The nanobody covers a surface of the POP5-like subunit of ribonuclease P/MRP from Asterias that combines helix, strand and loop. At the start, its CDR2 rests against a helical patch, CDR1 and the framework gather around a tryptophan, and an aspartate-rich CDR3 reaches toward a group of arginines. All structures and outcomes described here are computed, not measured.

Target sequence: MVRLKNRYFLCEMVFEDPNSRAFSIVTQNIYAAVKSKVRDTHGDYGLAAISWGLSVRYLNSHTGLVMIRVRRHHQKILGSTLPFITSIARCPLSLRTIHVSGTIRSCQKFLVKFNRQQLVVLLRQCKTKEERIQVKESIKKCSVLAKEKKSHNTASGNTSFS

Starting nanobody, numbered sequentially along the chain: QVQLAESGGGLVQAGGSLRLSCAASGRTDNLYMMGWFRQAPGKERDFVAGINVKYGAPYYADSVKGRFTITRDNYKNTLYLQMDSLKPEDTAVYYCKGDDDDDDSDDDYPVWGQGTLVTVSS

Backbone model:
Amino acid sequence: MVRLKNRYFLCEMVFEDPNSRAFSIVTQNIYAAVKSKVRDTHGDYGLAAISWGLSVRYLNSHTGLVMIRVRRHHQKILGSTLPFITSIARCPLSLRTIHVSGTIRSCQKFLVKFNRQQLVVLLRQCKTKEERIQVKESIKKCSVLAKEKKSHNTASGNTSFS
Amino acid sequence: QVQLAESGGGLVQAGGSLRLSCAASGRTDNLYMMGWFRQAPGKERDFVAGINVKYGAPYYADSVKGRFTITRDNYKNTLYLQMDSLKPEDTAVYYCKGDDDDDDSDDDYPVWGQGTLVTVSS
């Protein structure tokens, strides 16, 4: 029996203030917010448990999408904690989980499909040519990852962290 | 793969200090977490302190907070645990743990050191 050791939560950052998109949130902010909230909700035991495997694998500041990895055995800790996060880097927001998967490839495929469906909306929200270029480039980068030809369900591969 | 080698354990009187080292070798590029665990006789292996290699923030079990300090030397790929104000309750075998940033593995393969014994006498 093959057991996948990780779970990947693809989340959307939903800002309380729609104009807050000008703020720059980095992966360190998300990692810190998750750890802090896990300590609040699950104590020292939960923090120790989730820390071994917890990683922010993807962040796109234009789309507001975040991918968080956790060990399979601790996915309930992350899942129960995420609804209690109300701010990151002092920016009020909530996290909406839109996909959970055992493989990074499945999350990447979902991400590509989601971005295609949202592309028209995202481009309409852009106010300058620079914003439109940045959104297109961020989506193109995601699409390039999805253009891996015969991607396998759990094939070996490098993950990008940026 | 990563290999971990602990050193620095020994016998020390209560109130004393000791510094543990964990040297990492091999494929260390993929390490994302390192930390210390301990196992007292007849007990389960308990978390002591951890540090994220990428983000650098240390964290501690409540039982050692304020007394123990975890640090890492990025050049030497060496993890340290400075243990101050030692108590007999800190007597345990201390293990270094490393976890790599492997998204493709089907199994959980954390890397453990061999352990180093710390004995704190009254």

## Trial 1: CDR1 and CDR2

Met33Asp with Asn52Tyr ranks worse than the starting design, which remains the current lead. In the lead, binder Met33 packs against the target's Ser51 and Trp52, and binder Asn52 hydrogen-bonds to the target's Tyr31. The variant has no reliable pose, so neither new side chain can be judged individually.

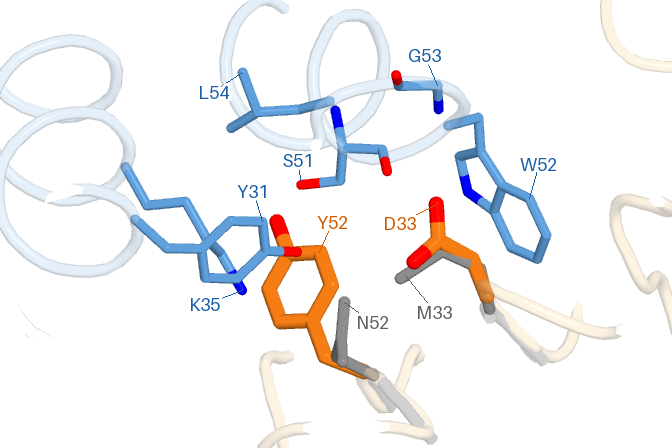
Asn52Tyr and Met33Asp laid onto the earlier pose near target Tyr31 and Trp52, with old side chains gray, new ones orange and target residues blue. In every panel, a dashed line is a polar contact in that particular model; the text goes by what most predictions agree on, which may be fewer bonds.

## Trial 2: CDR1 and CDR3

Tyr32Phe, Asp102Tyr and Ser105Asp together underperform in silico. Phenylalanine lacks the hydroxyl of binder Tyr32, which hydrogen-bonds to the backbone of target Gly53, while the two CDR3 positions only graze the target around Lys5. Losing that bond may matter in this pose, but the variant cannot be placed with confidence.

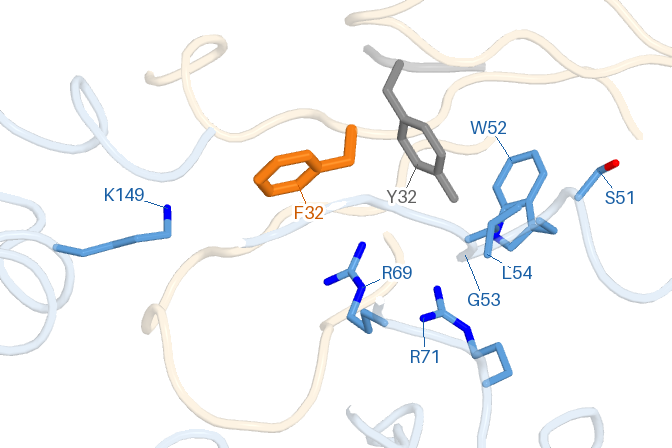
Tyr32Phe near target Gly53, Arg69 and Arg71.

## Trial 3: Positions 55 and 105

Combining Tyr55Asn with Ser105Lys is expected to reduce affinity. Binder Tyr55 lies against the target's helical Gln28 and Tyr31, and asparagine offers much less surface than a ring. The lysine also adds positive charge where the loop brushes target Lys5. Either could contribute, though no dependable pose emerges to check.

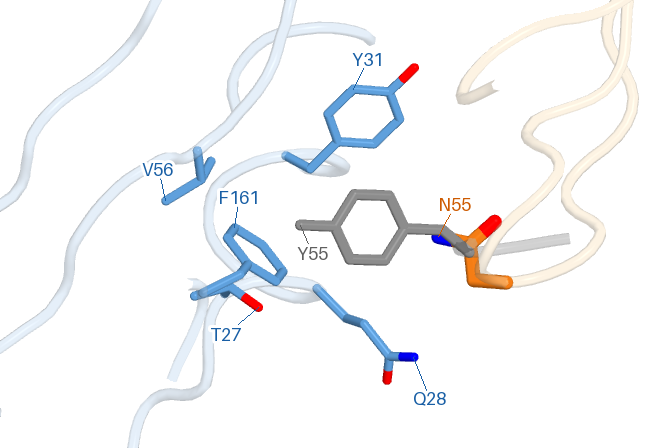
Tyr55Asn laid onto the earlier pose beside target Thr27, Gln28 and Tyr31.

## Trial 4: Two glycines and an aspartate

The variant carrying Gly35Leu, Gly98Ser and Asp103Trp ranks worse. Binder Asp103 hydrogen-bonds to target Tyr8, packs on Ile104 and forms salt bridges with Arg57 and Arg69, a pairing that uncharged tryptophan cannot supply. Both glycines sit at the edge of target Trp52, where added side chains might crowd. The new pose is too uncertain to separate these effects.

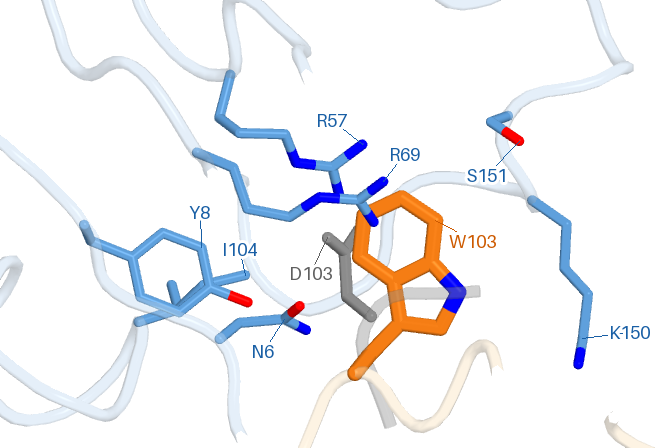
Asp103Trp near target Tyr8, Arg57, Arg69 and Ile104.

## Trial 5: Positions 59 and 103

Tyr59Asn and Asp103Glu underperform the current lead in silico. The first removes a CDR2 ring that packs on target Ala48 and Ser51. The second keeps the charge facing target Arg57 and Arg69 but extends it by a methylene. With no trustworthy pose, I can only infer that the ring, the carboxylate's reach, or both matter.

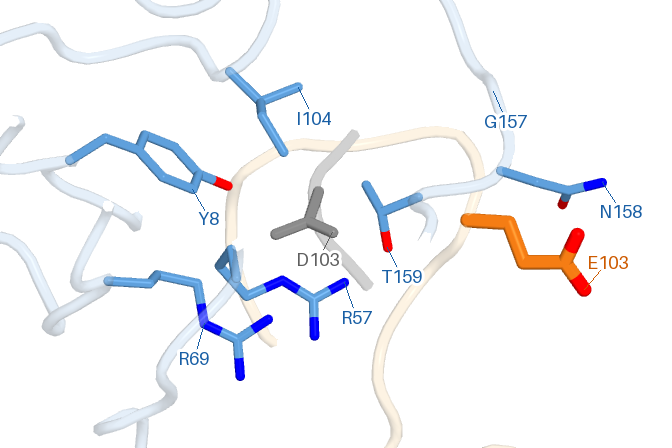
Asp103Glu laid onto the earlier pose near target Tyr8, Arg57 and Arg69.

## Trial 6: All three CDRs

Reduced affinity is predicted for Tyr32Arg, Asn52Pro and Asp99Leu together. Binder Asp99 packs on target Trp52 and pairs with Arg71, and leucine cannot make that salt bridge. Proline lacks the amide side chain that bonds to target Tyr31, and the new arginine approaches an already basic surface. These are plausible costs, but the modelled placement is unreliable.

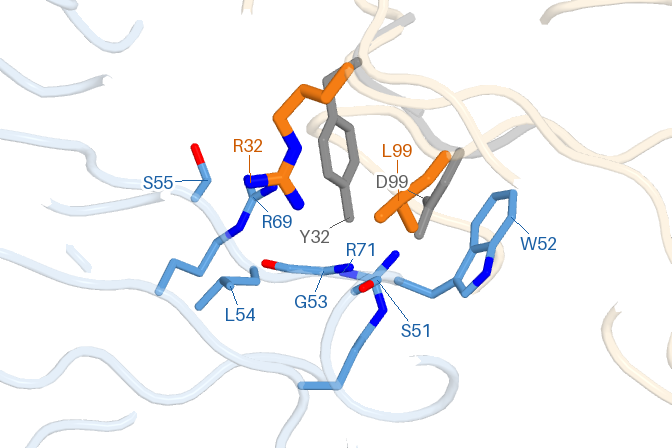
Tyr32Arg and Asp99Leu laid onto the earlier pose near target Trp52, Gly53 and Arg71.

## Trial 7: Positions 59, 97 and 98

Tyr59Gln, Lys97Trp and Gly98Val rank worse as a set. Binder Lys97 packs on target Trp52 and Gly98 skims it, so these substitutions put bulk beside a large ring. Glutamine meanwhile takes away the aromatic face against target Ala48 and Ser51. Crowding and lost packing are both possible, and no well-defined pose distinguishes them.

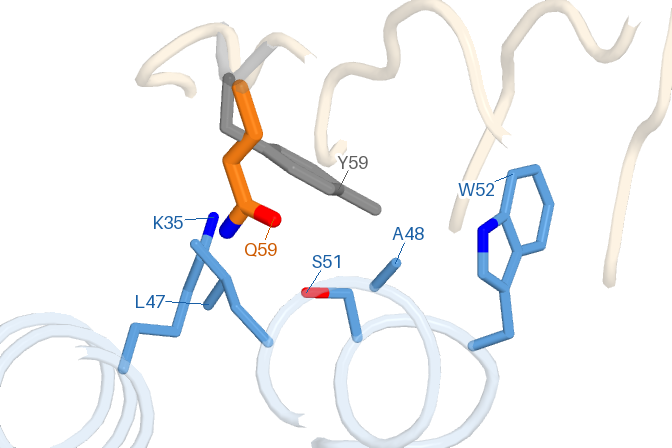
Tyr59Gln laid onto the earlier pose near target Ala48, Ser51 and Trp52.

## Trial 8: Positions 32, 33 and 54

With Tyr32Phe, Met33Gln and Lys54Phe, the design underperforms in silico, so the starting sequence is still the current lead. Binder Lys54 has no persistent target contact to lose. The other substitutions remove the hydroxyl near target Gly53 and change the side chain against Ser51 and Trp52. An uncertain pose leaves the cause open.

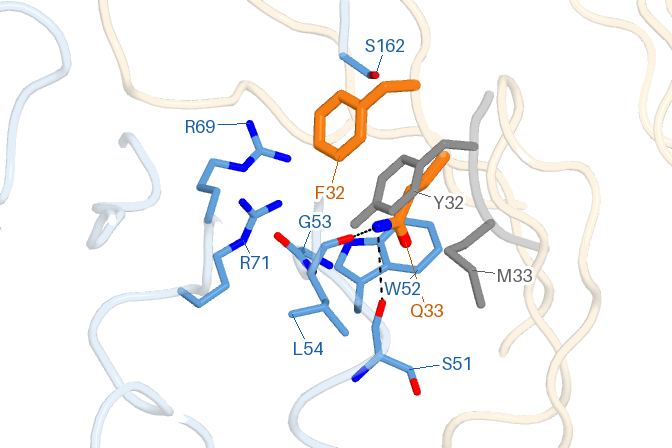
Tyr32Phe and Met33Gln near target Ser51, Trp52 and Gly53.

## Trial 9: Positions 33, 100 and 105

Met33Asp, Asp100Val and Ser105Asp rank far better, and all three pass into the new lead. Binder Asp33 gives up methionine's contact with target Ser51, stays against Trp52 and gains a hydrogen bond to the backbone of Gly53. A short carboxylate is well suited to accepting such a bond. Binder Val100 makes no lasting contact, and Asp105 only skims target Ile104 and Arg105.

The pose shifts as well. Binder Phe47 leaves target Ala48 for Trp52, binder Tyr59 joins it there, and binder Asn52 trades its bond to target Tyr31 for one to the backbone of Leu54. Binder Asp62 also moves away from the like-charged target Asp44. Since Met33Asp and Ser105Asp each appeared in a worse-ranking variant, I would credit the combination and its new fit.

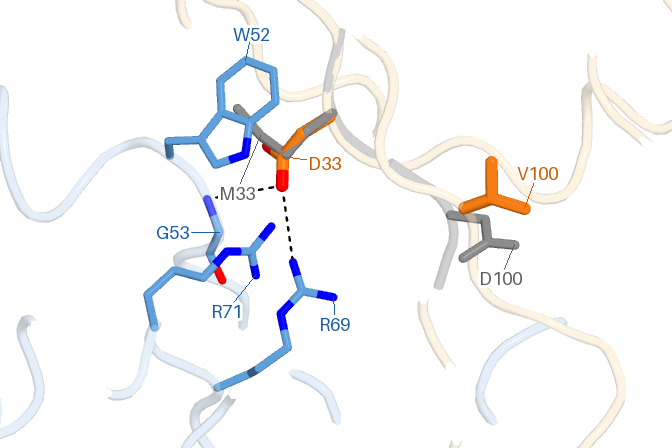
Met33Asp and Asp100Val near target Trp52, Gly53 and Arg71, with the previous binder laid onto the variant's pose.

## Trial 10: Positions 33 and 55

Asp33Phe with Tyr55Trp is expected to reduce affinity sharply. Phenylalanine's side chain cannot bond to the backbone of target Gly53. Tryptophan is bulkier than binder Tyr55 and lacks the hydroxyl that now reaches target Thr27. No credible pose survives, suggesting that at least one of these sites cannot accommodate the larger ring.

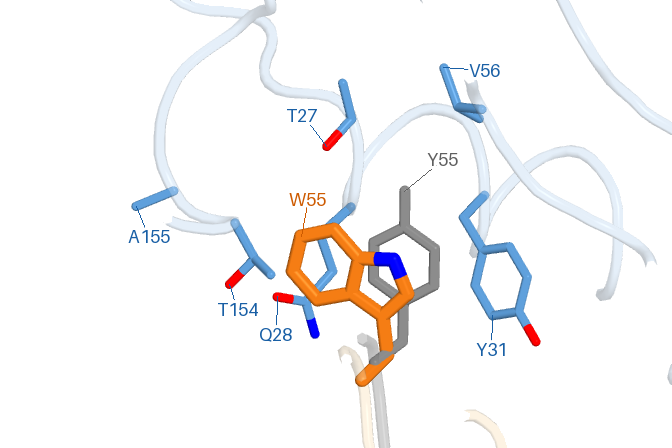
Tyr55Trp laid onto the earlier pose beside target Thr27, Gln28 and Tyr31.

## Trial 11: Positions 32, 101 and 108

Tyr32His, Asp101Trp and Asp108Ile rank worse than the current lead. Binder Tyr32 now packs on target Arg69, a contact histidine drops, although the new Trp101 packs there instead. Binder Ile108 still touches target Leu4 but loses the main-chain hydrogen bond to it, and binder Asp99 loses contact with Leu4 too.

A new salt bridge from binder Lys65 to target Asp44 does not make up the difference. A looser hold on the target's N-terminal segment and less negative charge near its arginines are likely contributors.

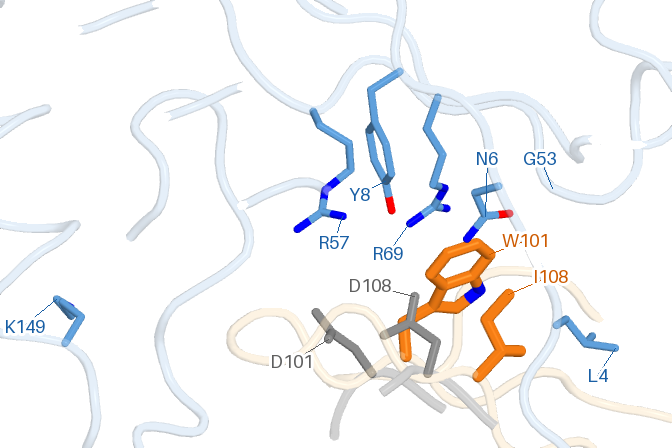
Asp108Ile and Asp101Trp near target Leu4, Arg57 and Arg69.

## Trial 12: Positions 32 and 110

Tyr32Ser plus Pro110Ala outperforms the current lead in silico, and both are carried forward. At the end of CDR3, Ala110 keeps proline's packing on target Leu4 and adds a main-chain hydrogen bond with Val2, plausibly because alanine has the backbone NH that proline lacks.

Binder Ser32 only brushes target Arg69 and Arg71. Removing the ring may open room for binder Asp101, which gains a salt bridge with Arg69. Binder Lys65 also pairs with target Asp44. The two substitutions' shares cannot be separated.

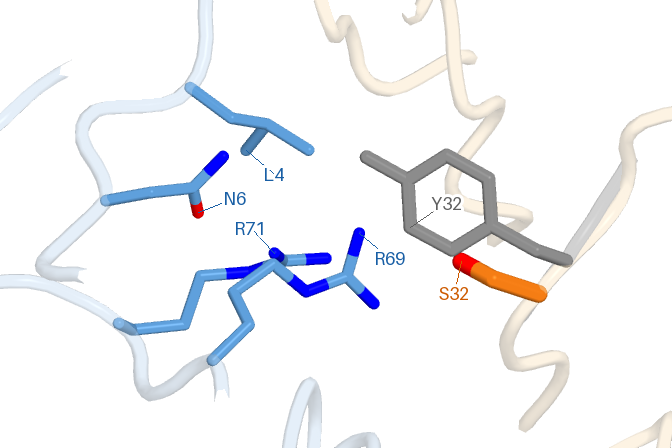
Tyr32Ser near target Arg69 and Arg71.

## Trial 13: Three CDR2 positions

Asn52Tyr, Tyr55Phe and Ala57Ser leave the ranking about the same and are not adopted. Binder Tyr52 keeps packing on target Tyr31 and replaces asparagine's bond to the Leu54 backbone with packing and a hydrogen bond at target Ser55. Binder Phe55 stays against target Thr27, Gln28 and Tyr31 but cannot hydrogen-bond to Thr27. Binder Ser57 remains peripheral. A gain and a loss may be cancelling.

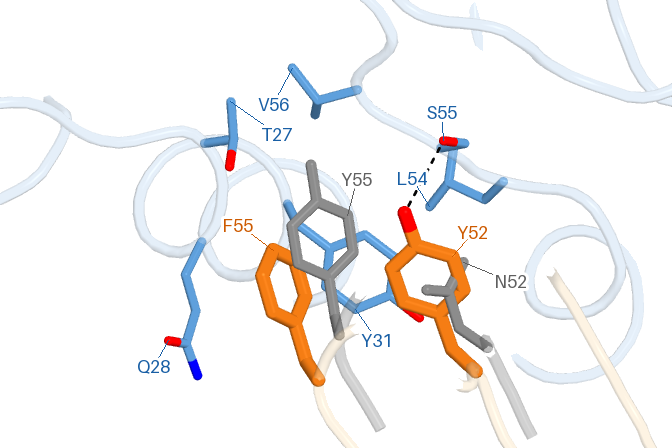
Tyr55Phe and Asn52Tyr near target Thr27, Tyr31 and Ser55.

## Trial 14: Positions 29, 101 and 109

Asp29Ala, Asp101Val and Tyr109Gln are expected to reduce affinity. Binder position 29 has no stable contact either way, and Gln109 packs on target Met1 as tyrosine did. The clearest loss is the salt bridge from binder Asp101 to target Arg69.

The pose shifts, and binder Asp108 loses its bond to target Asn6. Binder Asp106 gains a backbone hydrogen bond to target Tyr8 and binder Asp107 pairs with target Lys5, apparently without compensating.

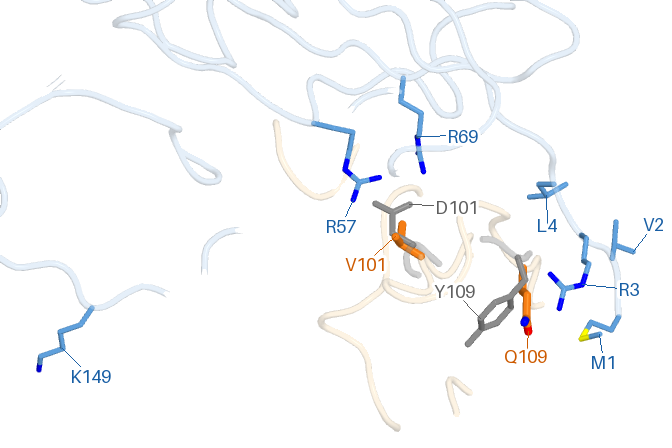
Tyr109Gln and Asp101Val near target Met1, Arg57 and Arg69.

## Trial 15: Two CDR2 positions

Asn52Tyr and Tyr55Phe alone rank about level with the current lead, which stays. Binder Tyr52 again bonds to target Ser55, while binder Phe55 packs on target Gln28 and Tyr31 and loses Thr27. The match with trial 13 suggests that Ala57Ser contributed little there.

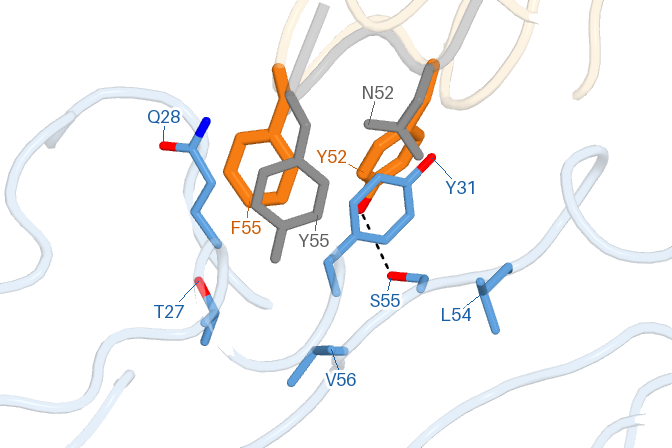
Tyr55Phe and Asn52Tyr near target Gln28, Tyr31 and Ser55.

## Trial 16: Positions 52 and 105

Asn52Tyr with Asp105Asn is expected to enhance affinity and becomes the current lead. Binder Tyr52 packs on target Tyr31 and Ser55 and hydrogen-bonds to the latter. This time binder Tyr55 keeps its hydroxyl and gains a bond to the backbone of target Gln28, though its packing on Thr27 lapses, as does the salt bridge from binder Lys65 to target Asp44.

Binder Asn105 makes no sustained contact, where aspartate grazed target Arg105. The paired tyrosines are the more visible explanation, but a contribution from Asp105Asn cannot be excluded.

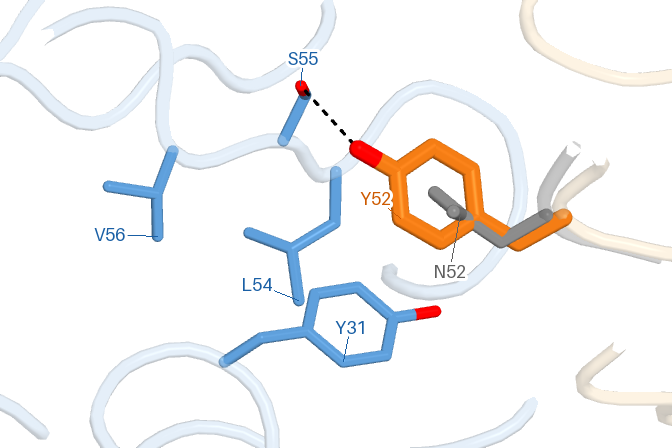
Asn52Tyr near target Tyr31, Leu54 and Ser55.

## Trial 17: Adjacent CDR3 aspartates

Asp107Tyr and Asp108Ile underperform in silico. Binder Tyr107 packs on target Arg3 where aspartate formed a salt bridge. Binder Ile108 keeps the main-chain bond to target Leu4, but loses the hydrogen bond to Asn6 and merely packs on Arg69 instead of pairing with it.

Binder Asp99 also loses its salt bridge with target Arg71, leaving binder Lys97 close to that like charge, and binder Asp103 comes off target Ile104. Packing seems a poor replacement for charge pairing on this basic surface.

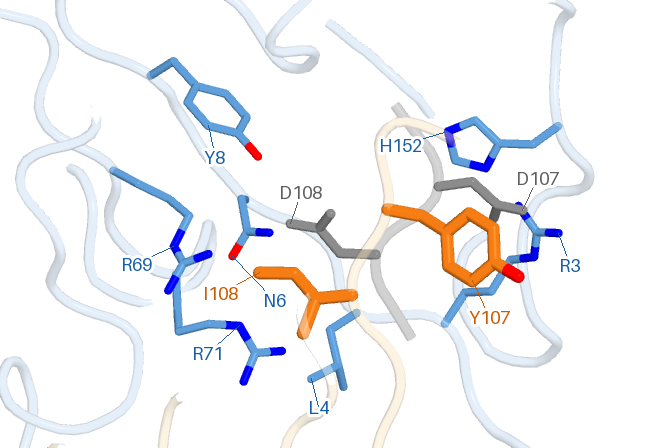
Asp108Ile and Asp107Tyr near target Arg3, Leu4, Asn6 and Arg69.

## Trial 18: Positions 33, 52 and 59

Asp33Thr, Tyr52Phe and Tyr59His rank far worse. Binder Thr33 stays on target Trp52 without bonding to Gly53, binder Phe52 loses its hold on target Tyr31 and Ser55, and binder His59 keeps target Ser51 but not Trp52. As the pose shifts, the unchanged binder Tyr55 loses its bonds to target Thr27 and Gln28 and its packing on Tyr31. These modest changes in shape seem together to remove the contacts that position CDR1 and CDR2.

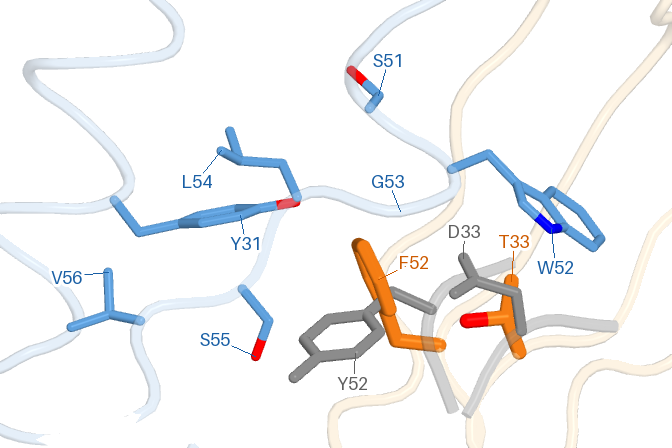
Tyr52Phe and Asp33Thr near target Tyr31, Trp52, Gly53 and Ser55.

## The resulting design

The best design is the lead from trial 16, which carries Tyr32Ser, Met33Asp, Asn52Tyr, Asp100Val, Ser105Asn and Pro110Ala. It ranks far better than the start, and its interface is predicted with confidence.

Its sequence: QVQLAESGGGLVQAGGSLRLSCAASGRTDNLSDMGWFRQAPGKERDFVAGIYVKYGAPYYADSVKGRFTITRDNYKNTLYLQMDSLKPEDTAVYYCKGDVDDDDNDDDYAVWGQGTLVTVSS

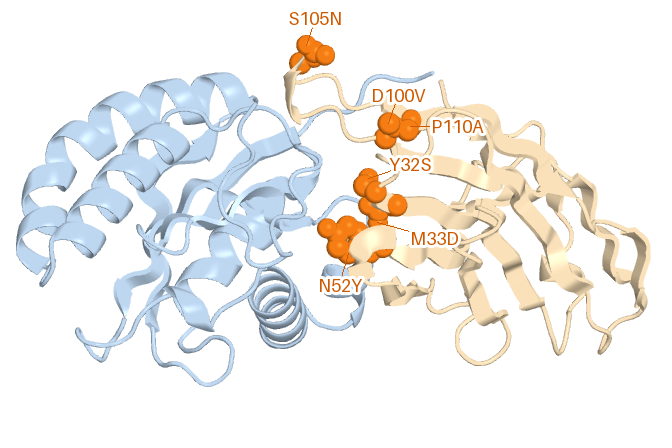
The whole complex, with the target pale blue, the binder pale orange and the side chains that differ from the start as orange spheres.

## What this target asks of a binder

The predictions favor enclosing target Trp52 with the binder's Phe37, Phe47, Tyr59, Lys97 and Asp99, while a short aspartate at binder position 33 bonds to the Gly53 backbone. For the target's Thr27, Gln28, Tyr31 and Ser55, they favor tyrosines at binder positions 52 and 55, which supply both rings and hydroxyls.

The basic surface is best matched in these models by CDR3 aspartates: binder Asp99 with target Arg71, Asp101 with Arg57 and Arg69, Asp103 with Arg57, Asp107 with Arg3, and Asp108 with Arg69. Main-chain bonds from binder Asp108 and Ala110 hold target Leu4 and Val2, and a small serine at binder position 32 appears to leave room by the arginines.

The predictions disfavor replacing those paired aspartates with hydrophobic residues, adding bulk around target Trp52, and stripping the rings or polar groups that anchor CDR2. Because every trial combines substitutions, these preferences are firmer as a pattern than at any single position.